# Fitting a nanobody to a copper resistance protein

How can a binder hold a surface where glutamates and histidines lie among hydrophobic side chains? Covering the nonpolar groups releases ordered water, but covering a carboxylate is costly unless the binder supplies a hydrogen bond or a positive charge. This was the problem posed by a site on the copper resistance protein of Meridianimarinicoccus roseus.

The target sequence: MFLPGAAALMLAGTPLLAHSEKEGTTPADGAQLTETPEMIHMVFDDPMRITMVRLVNADGAQMPLERETGLEPSLEFHAEPEPLAPGRYRVEWRGLASDGHPMQGSFSFELTD

The starting nanobody: QVQLQESGGGLVQPGGSLRLSCAASGLKKPLLAMGWFRQAPGKEREFVAMISLYAGRTDYADSVKGRFTISRDNGKNTVYLQMDSLKPEDTAVYYCAAARKVTDKPGSPEQYDSWGQGTQVTVSS

A model of the two together, with the target as the first chain:
Amino acid sequence: MFLPGAAALMLAGTPLLAHSEKEGTTPADGAQLTETPEMIHMVFDDPMRITMVRLVNADGAQMPLERETGLEPSLEFHAEPEPLAPGRYRVEWRGLASDGHPMQGSFSFELTD
Amino acid sequence: QVQLQESGGGLVQPGGSLRLSCAASGLKKPLLAMGWFRQAPGKEREFVAMISLYAGRTDYADSVKGRFTISRDNGKNTVYLQMDSLKPEDTAVYYCAAARKVTDKPGSPEQYDSWGQGTQVTVSS
Repeated sequence: MFLPGAAALMLAGTPLLAHSEKEGTTPADGAQLTETPEMIHMVFDDPMRITMVRLVNADGAQMPLERETGLEPSLEFHAEPEPLAPGRYRVEWRGLASDGHPMQGSFSFELTD
Repeated sequence: QVQLQESGGGLVQPGGSLRLSCAASGLKKPLLAMGWFRQAPGKEREFVAMISLYAGRTDYADSVKGRFTISRDNGKNTVYLQMDSLKPEDTAVYYCAAARKVTDKPGSPEQYDSWGQGTQVTVSS
């Protein structure tokens, strides 16, 4: 069962996120947790104006998320989730870099009993 | 209301060391940054150092780079300023500052939501 080289090329198809990441997220991408995180936190290496952030469960439902950061560009973003049931979750975000370039990304975590 | 309590100030000879601490209490929401400013008599309050409490990023005024080190505790409510190789020019009241917002202007006092009452550091020969 050999996938053609197209599968490898598709993995290389996450363009803008590969350069803007960096930094860190809490929870870390792919983290496995046993309790709701106190905070969703993202760090950028260049000021980012976050225009959208949402926390979605495995069914695609949006979970409540209280954000503290205003619309000013910032090196760090944080938001506070309400208690979550066990399951898989994805944080999705969009923003504008300091030069006006649109940016977006996502990361996931799993919450187990 | 967030309360900031500094400690560790005092009198020291040039070349000596001091360690300042600032403990935050009364938190309703997480602090994201804490830092230090100082004010000498007759001068404007000036930035000294800042640490991002979750990311660990630090920033320093040029006048203290290599001599001062800011650090944080694991609880994210206390910061420390280790001051080495102290000079008479470091004499000032040192103020702790804290922010609940993420700031990209660590040297601007307006970004900080809370301030301590200050602790005196005197470096005299």

Residues are numbered sequentially along each chain, not by an antibody scheme. All structures and effects described here came from computational prediction and evaluation of the interface, not from measurement. Each variant was made from the running best, initially the starting nanobody, and compared with it. Mutations were always in the binder.

## R100W/V102L

Both mutations lay in CDR3. R100 only grazed the target's H78, while V102 packed against the target's L75 and E76 and made a backbone hydrogen bond to S74.

After R100W/V102L, the binder showed a predicted loss in affinity, and the starting design stayed the running best. No reliable pose emerged. Removing a positive charge near an acidic surface could have hurt, as could reshaping residue 102, but the two effects were not separable.

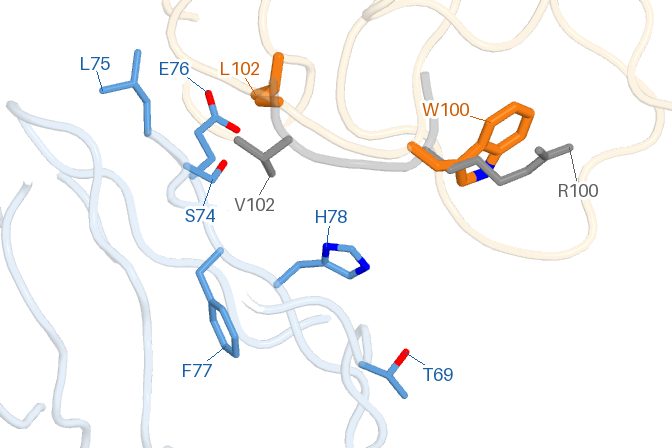
Close-up of R100W/V102L near target residues S74 through H78, with old side chains in gray, new ones in orange and target residues in blue. Dashes in these pictures mark polar contacts in a single prediction; only those that persist from model to model count as bonds in the text.

## L32T/Y54I

L32, in CDR1, rested on the target's M39 and H78. Y54, in CDR2, lay against the target's M39 and H41.

Through L32T/Y54I, the predicted affinity fell steeply, and the pair was dropped. The model could not place the variant with confidence. Both replacements were smaller and branched at the beta carbon, so they may have left the target's methionine poorly covered.

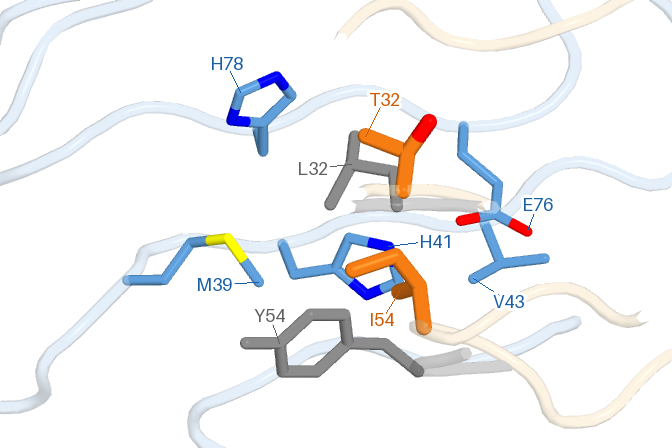
L32T/Y54I laid onto the earlier design's pose, with target residues M39, H41 and H78.

## L32R/A55Y

This variant replaced the CDR1 leucine that touched the target's M39 and H78, together with CDR2's A55, which packed on the target's V43.

Variant L32R/A55Y behaved in the prediction as a severely compromised binder and was set aside. Its position on the target was uncertain. Arginine might seem suited to an acidic target, but here it would have put a charge beside methionine. Tyrosine might also have been too large for position 55.

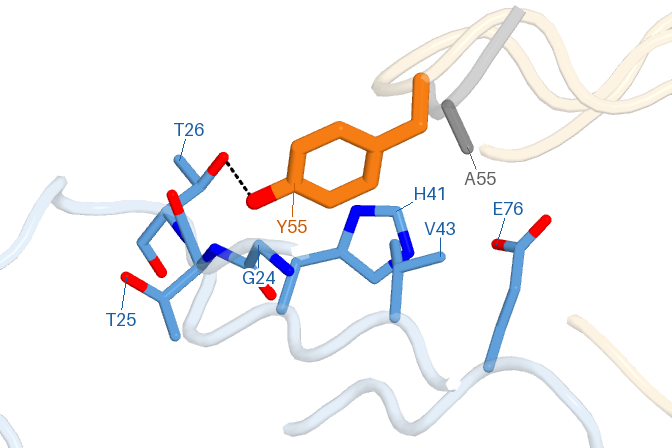
A55Y with nearby target residues, including H41, V43 and E76.

## V102R

Here V102 was changed alone. It had met the target strand running through S74, L75 and E76 with both backbone and side chain.

With V102R, the binder's modelled hold on the target loosened, and valine was retained. No dependable pose was found. Although the target's E76 offered a possible charge partner, a long, flexible arginine probably fitted against the strand less well than compact valine.

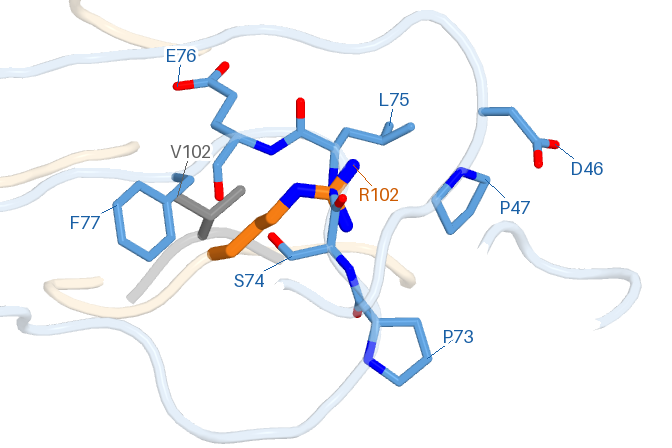
V102R laid onto the earlier design's pose, beside target residues P73 through F77.

## L32H/T103L

Histidine replaced the leucine lying on the target's M39 and H78. The accompanying mutation changed CDR3's T103, which had no persistent target contact.

All told, L32H/T103L was predicted to bind much more weakly and was not kept. The binding geometry was unresolved. A polar ring may have been a poor substitute for leucine, although an effect of T103L on the loop could not be excluded.

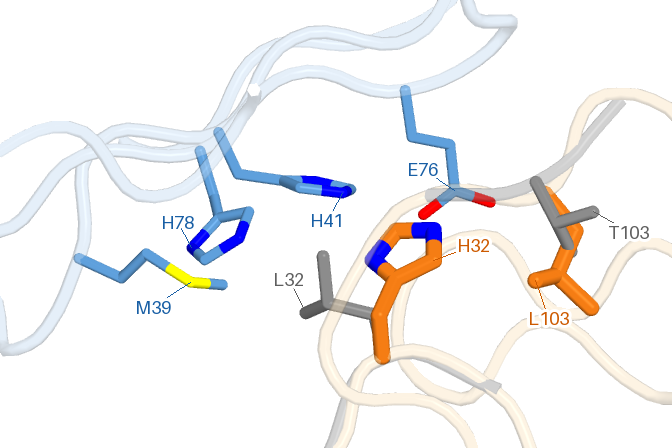
L32H/T103L laid onto the earlier design's pose, with target residues M39, H41, E76 and H78.

## L32F

This single mutation put an aromatic hydrocarbon in place of the aliphatic side chain touching the target's M39 and H78.

The L32F variant's predicted affinity decreased, so leucine stayed. Again there was no trustworthy pose. Since phenylalanine is also nonpolar, hydrophobicity alone was apparently insufficient. A need for leucine's size and shape would fit all the substitutions at 32, though only this one was tested alone.

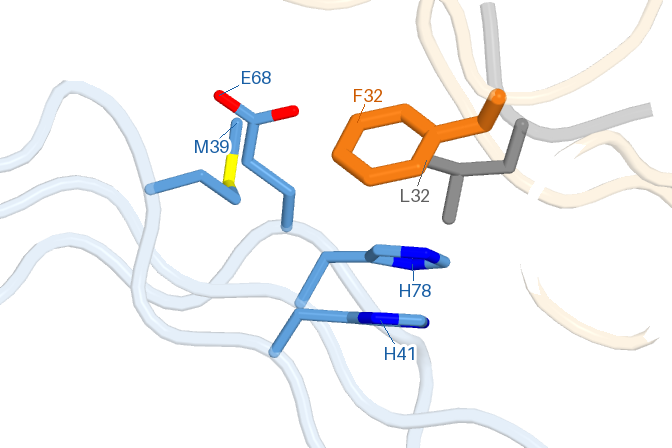
L32F with target residues M39, H41, E68 and H78.

## K29Y/V102F

K29, in CDR1, formed salt bridges with the target's E66, E68 and E80. V102 sat against the target's L75 and E76.

After K29Y/V102F, the computed affinity showed a large loss, and the running best was unchanged. The variant could not be positioned reliably. Tyrosine could not replace lysine's charge at the glutamate cluster, and phenylalanine may have crowded the strand. Either could have caused the loss.

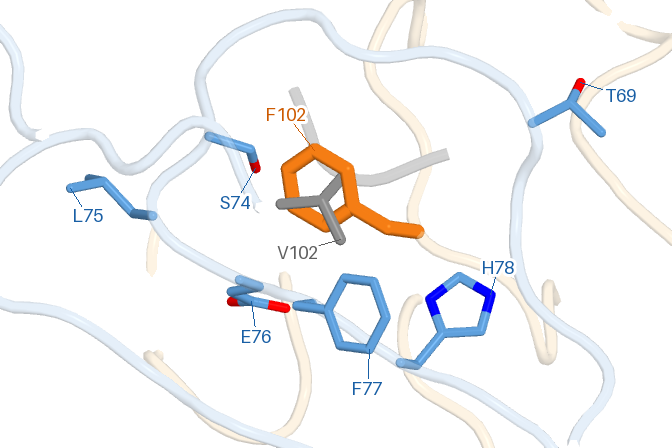
V102F with target residues T69 and S74 through H78.

## S52N

S52, in CDR2, made a hydrogen bond to the target's E76. Asparagine substituted an amide for its hydroxyl.

Through S52N alone, the predicted affinity fell sharply, and serine was kept. No convincing pose was obtained. Both side chains can donate hydrogen bonds, but asparagine is bulkier and reaches farther, suggesting that this contact depended on a short donor in just the right place.

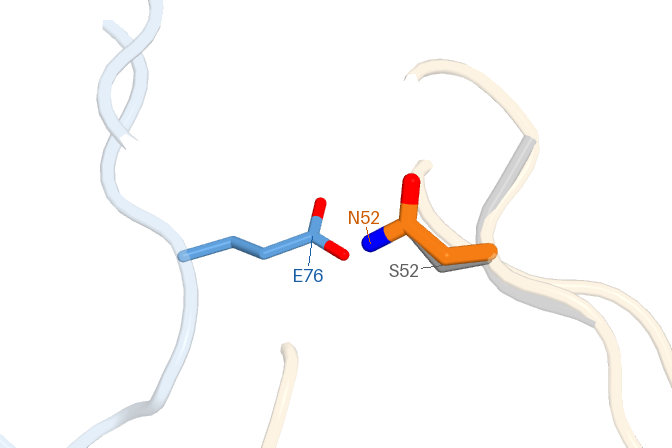
S52N laid onto the earlier design's pose, with target residue E76.

## V102I/D104T

V102 packed on the target's L75 and E76 and bonded to S74 through its backbone. D104, farther along CDR3, only brushed the target's P47, P73 and L75.

Variant V102I/D104T behaved as a binder of about the same predicted affinity and did not displace the running best. I102 packed on the target's E76 and F77, without the S74 bond, while T104 lightly touched E72. Isoleucine shares valine's beta branching, unlike leucine, arginine and phenylalanine, which may explain why it was tolerated in this pair.

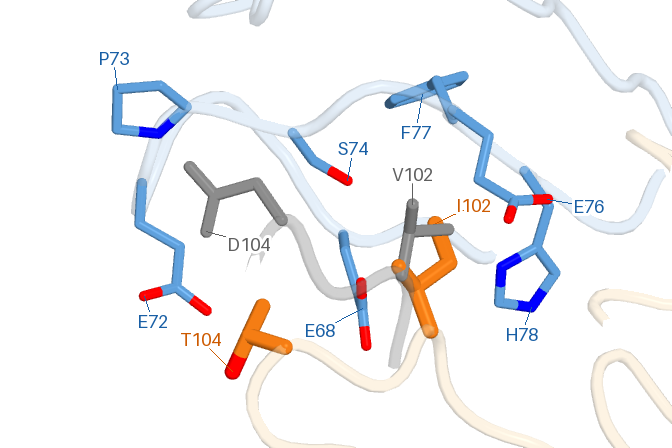
V102I/D104T with target residues including E72, S74, E76 and F77.

## P30I

P30, in CDR1, packed only on the target's M39. Isoleucine opened out the nonpolar side chain and removed proline's constraint on the backbone.

With P30I, the binder's predicted hold tightened greatly, and this variant became the running best. I30 kept the M39 contact and also reached the target's H78 and E80, although the binder's A55 no longer packed on V43. The gain probably came from covering more of the surface around M39. Isoleucine also has a backbone NH, which proline lacks, though no new hydrogen bond appeared in this model.

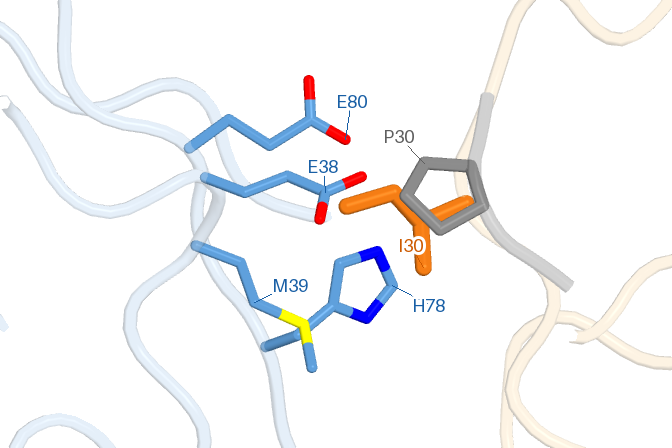
P30I with target residues E38, M39, H78 and E80.

## Y54N/D104N

In the design now carrying I30, Y54 packed on the target's M39 and D104 on its P47. Both became asparagine.

All told, Y54N/D104N was predicted to bind far more weakly and was discarded. N54 touched the target's M39 and H41, and N104 still touched P47, so the contacts did not explain the loss. The smaller surface at 54 or the missing charge at 104 might have mattered.

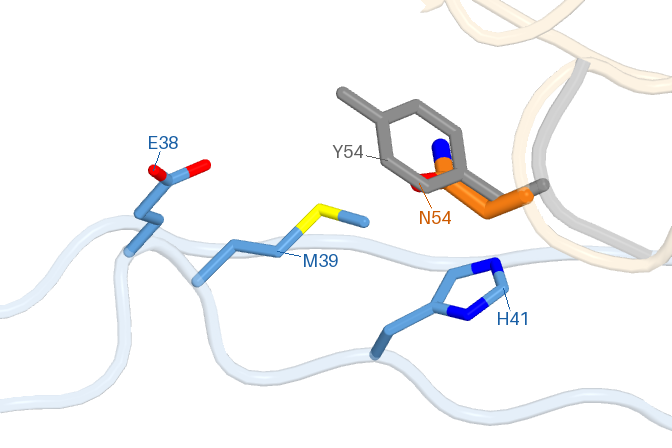
Y54N with target residues E38, M39 and H41.

## A55L/K101N

A55 now made only glancing contact with the target's V43 and E76. K101, in CDR3, formed a salt bridge with the target's E72.

The A55L/K101N variant's predicted affinity increased, and it became the running best, with I30 retained. L55 packed on the target's H41, V43 and E76. N101 gave up the salt bridge, but packed on the target's F77 and hydrogen bonded to H78, including its backbone. Elsewhere, the binder's I30 gained backbone hydrogen bonds to H78 and E80, and its L32 reached F77.

Leucine plausibly filled space that alanine had left open, while asparagine supplied a short polar group suited to the strand. The binder seemed to seat more closely overall, but neither mutation could be credited separately.

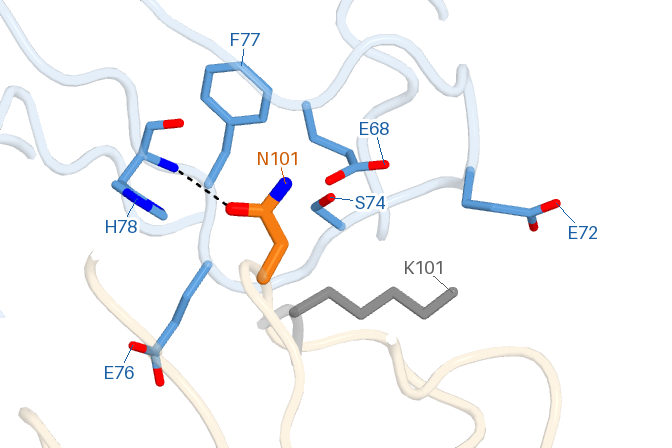
K101N with target residues including E72, E76, F77 and H78.

## R100K/D104V

In this running best, the binder's R100 formed salt bridges with the target's E66, E68 and E80, and both packed on and hydrogen bonded to H78. D104 rested on the target's P47 and L75.

After R100K/D104V, the binder showed a large predicted loss in affinity, and neither mutation was kept. The pose was indeterminate. Lysine preserved the charge but lacked arginine's broad guanidinium group, which can engage several partners at once. That was a possible cause, but D104V confounded the comparison.

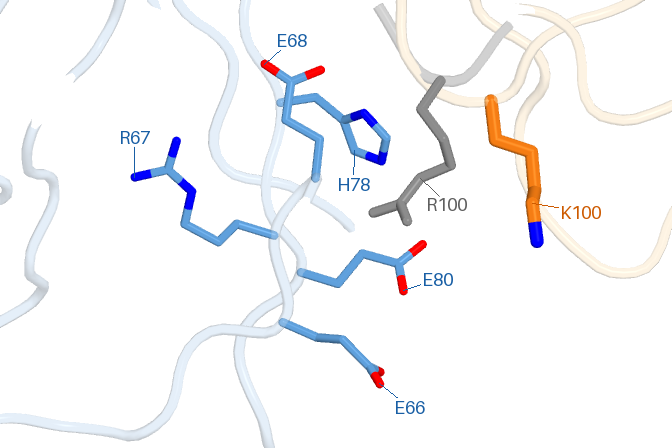
R100K with target residues E66, R67, E68, H78 and E80.

## G56D/D104V

G56, in CDR2, had no lasting contact with the target. It was changed together with D104, the neighbour of the target's P47 and L75.

Through G56D/D104V, the computed affinity fell substantially, and the running best stood. The model did not settle on a credible pose. The pair removed one carboxylate and added another, so the position of the charge or the shape of the loops presumably mattered more than net charge.

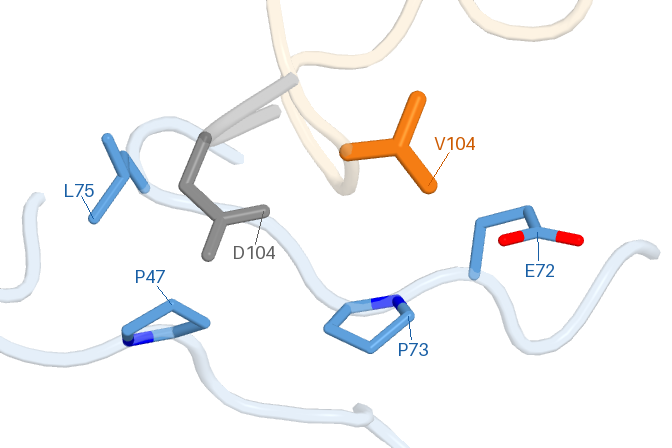
D104V laid onto the earlier design's pose, with target residues P47, E72, P73 and L75.

## G56D

The glycine, which made no regular target contact, was now changed by itself.

Variant G56D behaved as a compromised binder in the prediction and was not adopted. D56 also stayed clear of the target, but the binder's nearby Y54 lost a hydrogen bond to the target's E38. Glycine permits backbone angles that other residues disfavor, so the mutation may have shifted CDR2.

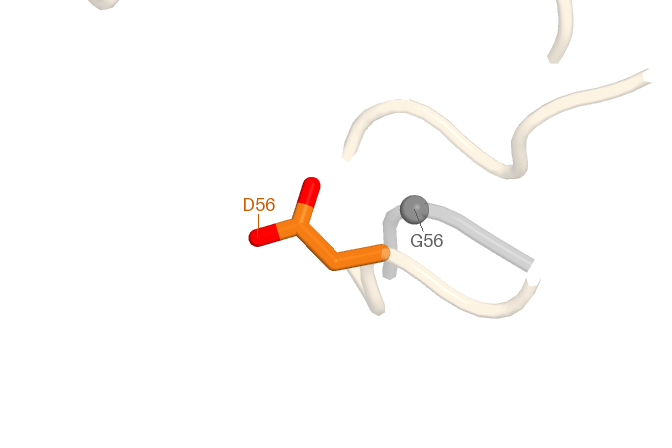
G56D, with no target residue close enough to be drawn.

## D104V

The aspartate packing on the target's P47 and L75 was likewise changed alone.

With D104V, the modelled hold on the target loosened greatly, and aspartate remained. V104 kept both contacts, but the binder's I30 lost its backbone hydrogen bonds to H78 and E80, and its L32 lost contact with F77.

The local contacts did not explain this result. Aspartate may have helped to shape CDR3 and so seat the whole binder. Threonine had been tolerated alongside V102I, but in an earlier design where residue 104 hardly met the target. D104V was also sufficient for a large predicted loss by itself, which left the cost of R100K unknown.

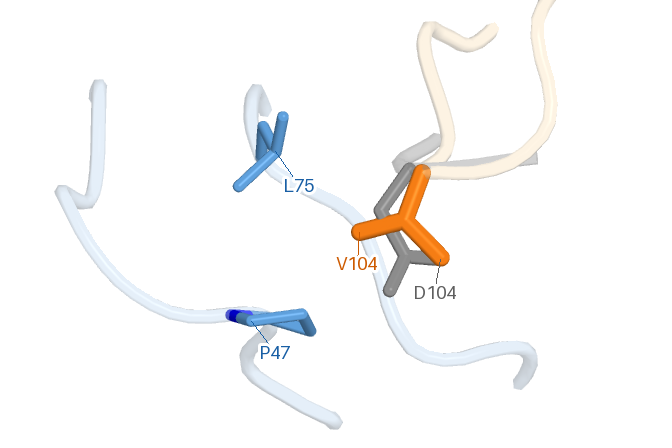
D104V with target residues P47 and L75.

## L55A/D104V

L55, packed on the target's H41, V43 and E76, was returned to alanine, while D104, on the target's P47 and L75, became valine.

All told, L55A/D104V was predicted to bind much more weakly than the running best and was dropped. A55 only skimmed V43 and E76, and V104 packed on P47 alone. The binder's L32 lost contact with F77, and its R100 gained packing on E68 but lost the E66 salt bridge and a hydrogen bond to H78. Poorer filling at 55 may have contributed, but with D104V present its share could not be judged.

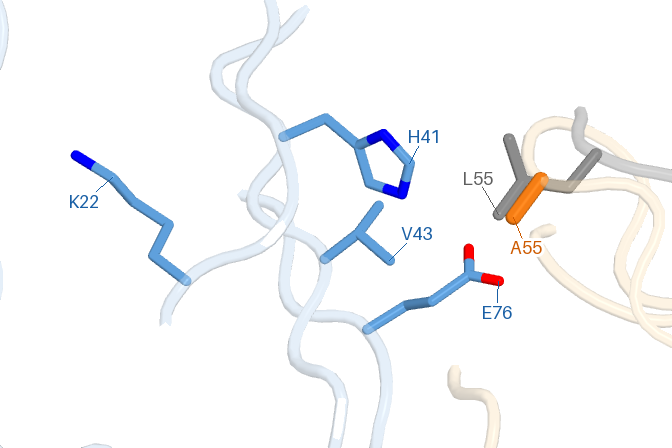
L55A with target residues K22, H41, V43 and E76.

## The resulting design

The best design overall carried P30I/A55L/K101N. Its predicted binding was far better than that of the start, and its modelled interface was moderately confident.

Its sequence: QVQLQESGGGLVQPGGSLRLSCAASGLKKILLAMGWFRQAPGKEREFVAMISLYLGRTDYADSVKGRFTISRDNGKNTVYLQMDSLKPEDTAVYYCAAARNVTDKPGSPEQYDSWGQGTQVTVSS

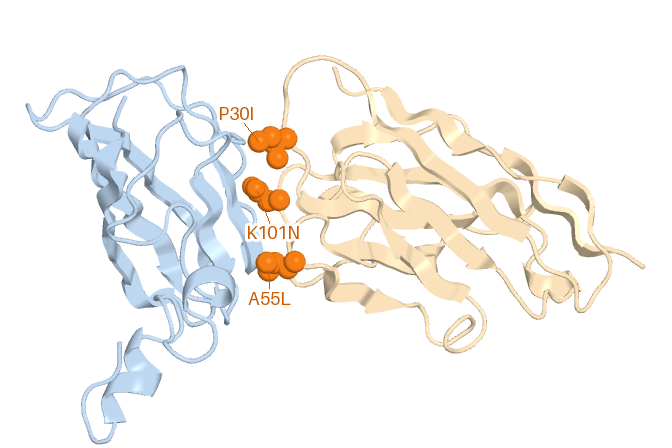
The final complex, with the target in pale blue, the binder in pale orange and the side chains that differ from the start as orange spheres.

## What this target wants from a binder

The predictions favored well-fitted nonpolar side chains around the target's M39, H41, V43 and H78. Isoleucine at binder position 30 gave the clearest gain, and leucine was preferred at 32. Y54 covered M39 and hydrogen bonded to E38, while L55 covered V43, although neither position was tested alone.

Along the target strand from L75 to H78, the models favored compact residues: serine at 52 to bond with E76, asparagine at 101 to bond with H78 (introduced together with L55), and a beta-branched residue at 102, where valine paired its backbone with those of L75 and E76. Positive charge sat at K29 and R100, facing the target's cluster of E66, E68 and E80. The binder's D113 remained close to the like-charged E68, a possible liability that went untested.

The predictions argued against an aromatic ring at 32, a longer donor at 52 and arginine at 102, despite the acidic surface. They also favored keeping G56 and D104, whose replacement by aspartate and valine, respectively, cost contacts elsewhere in the interface.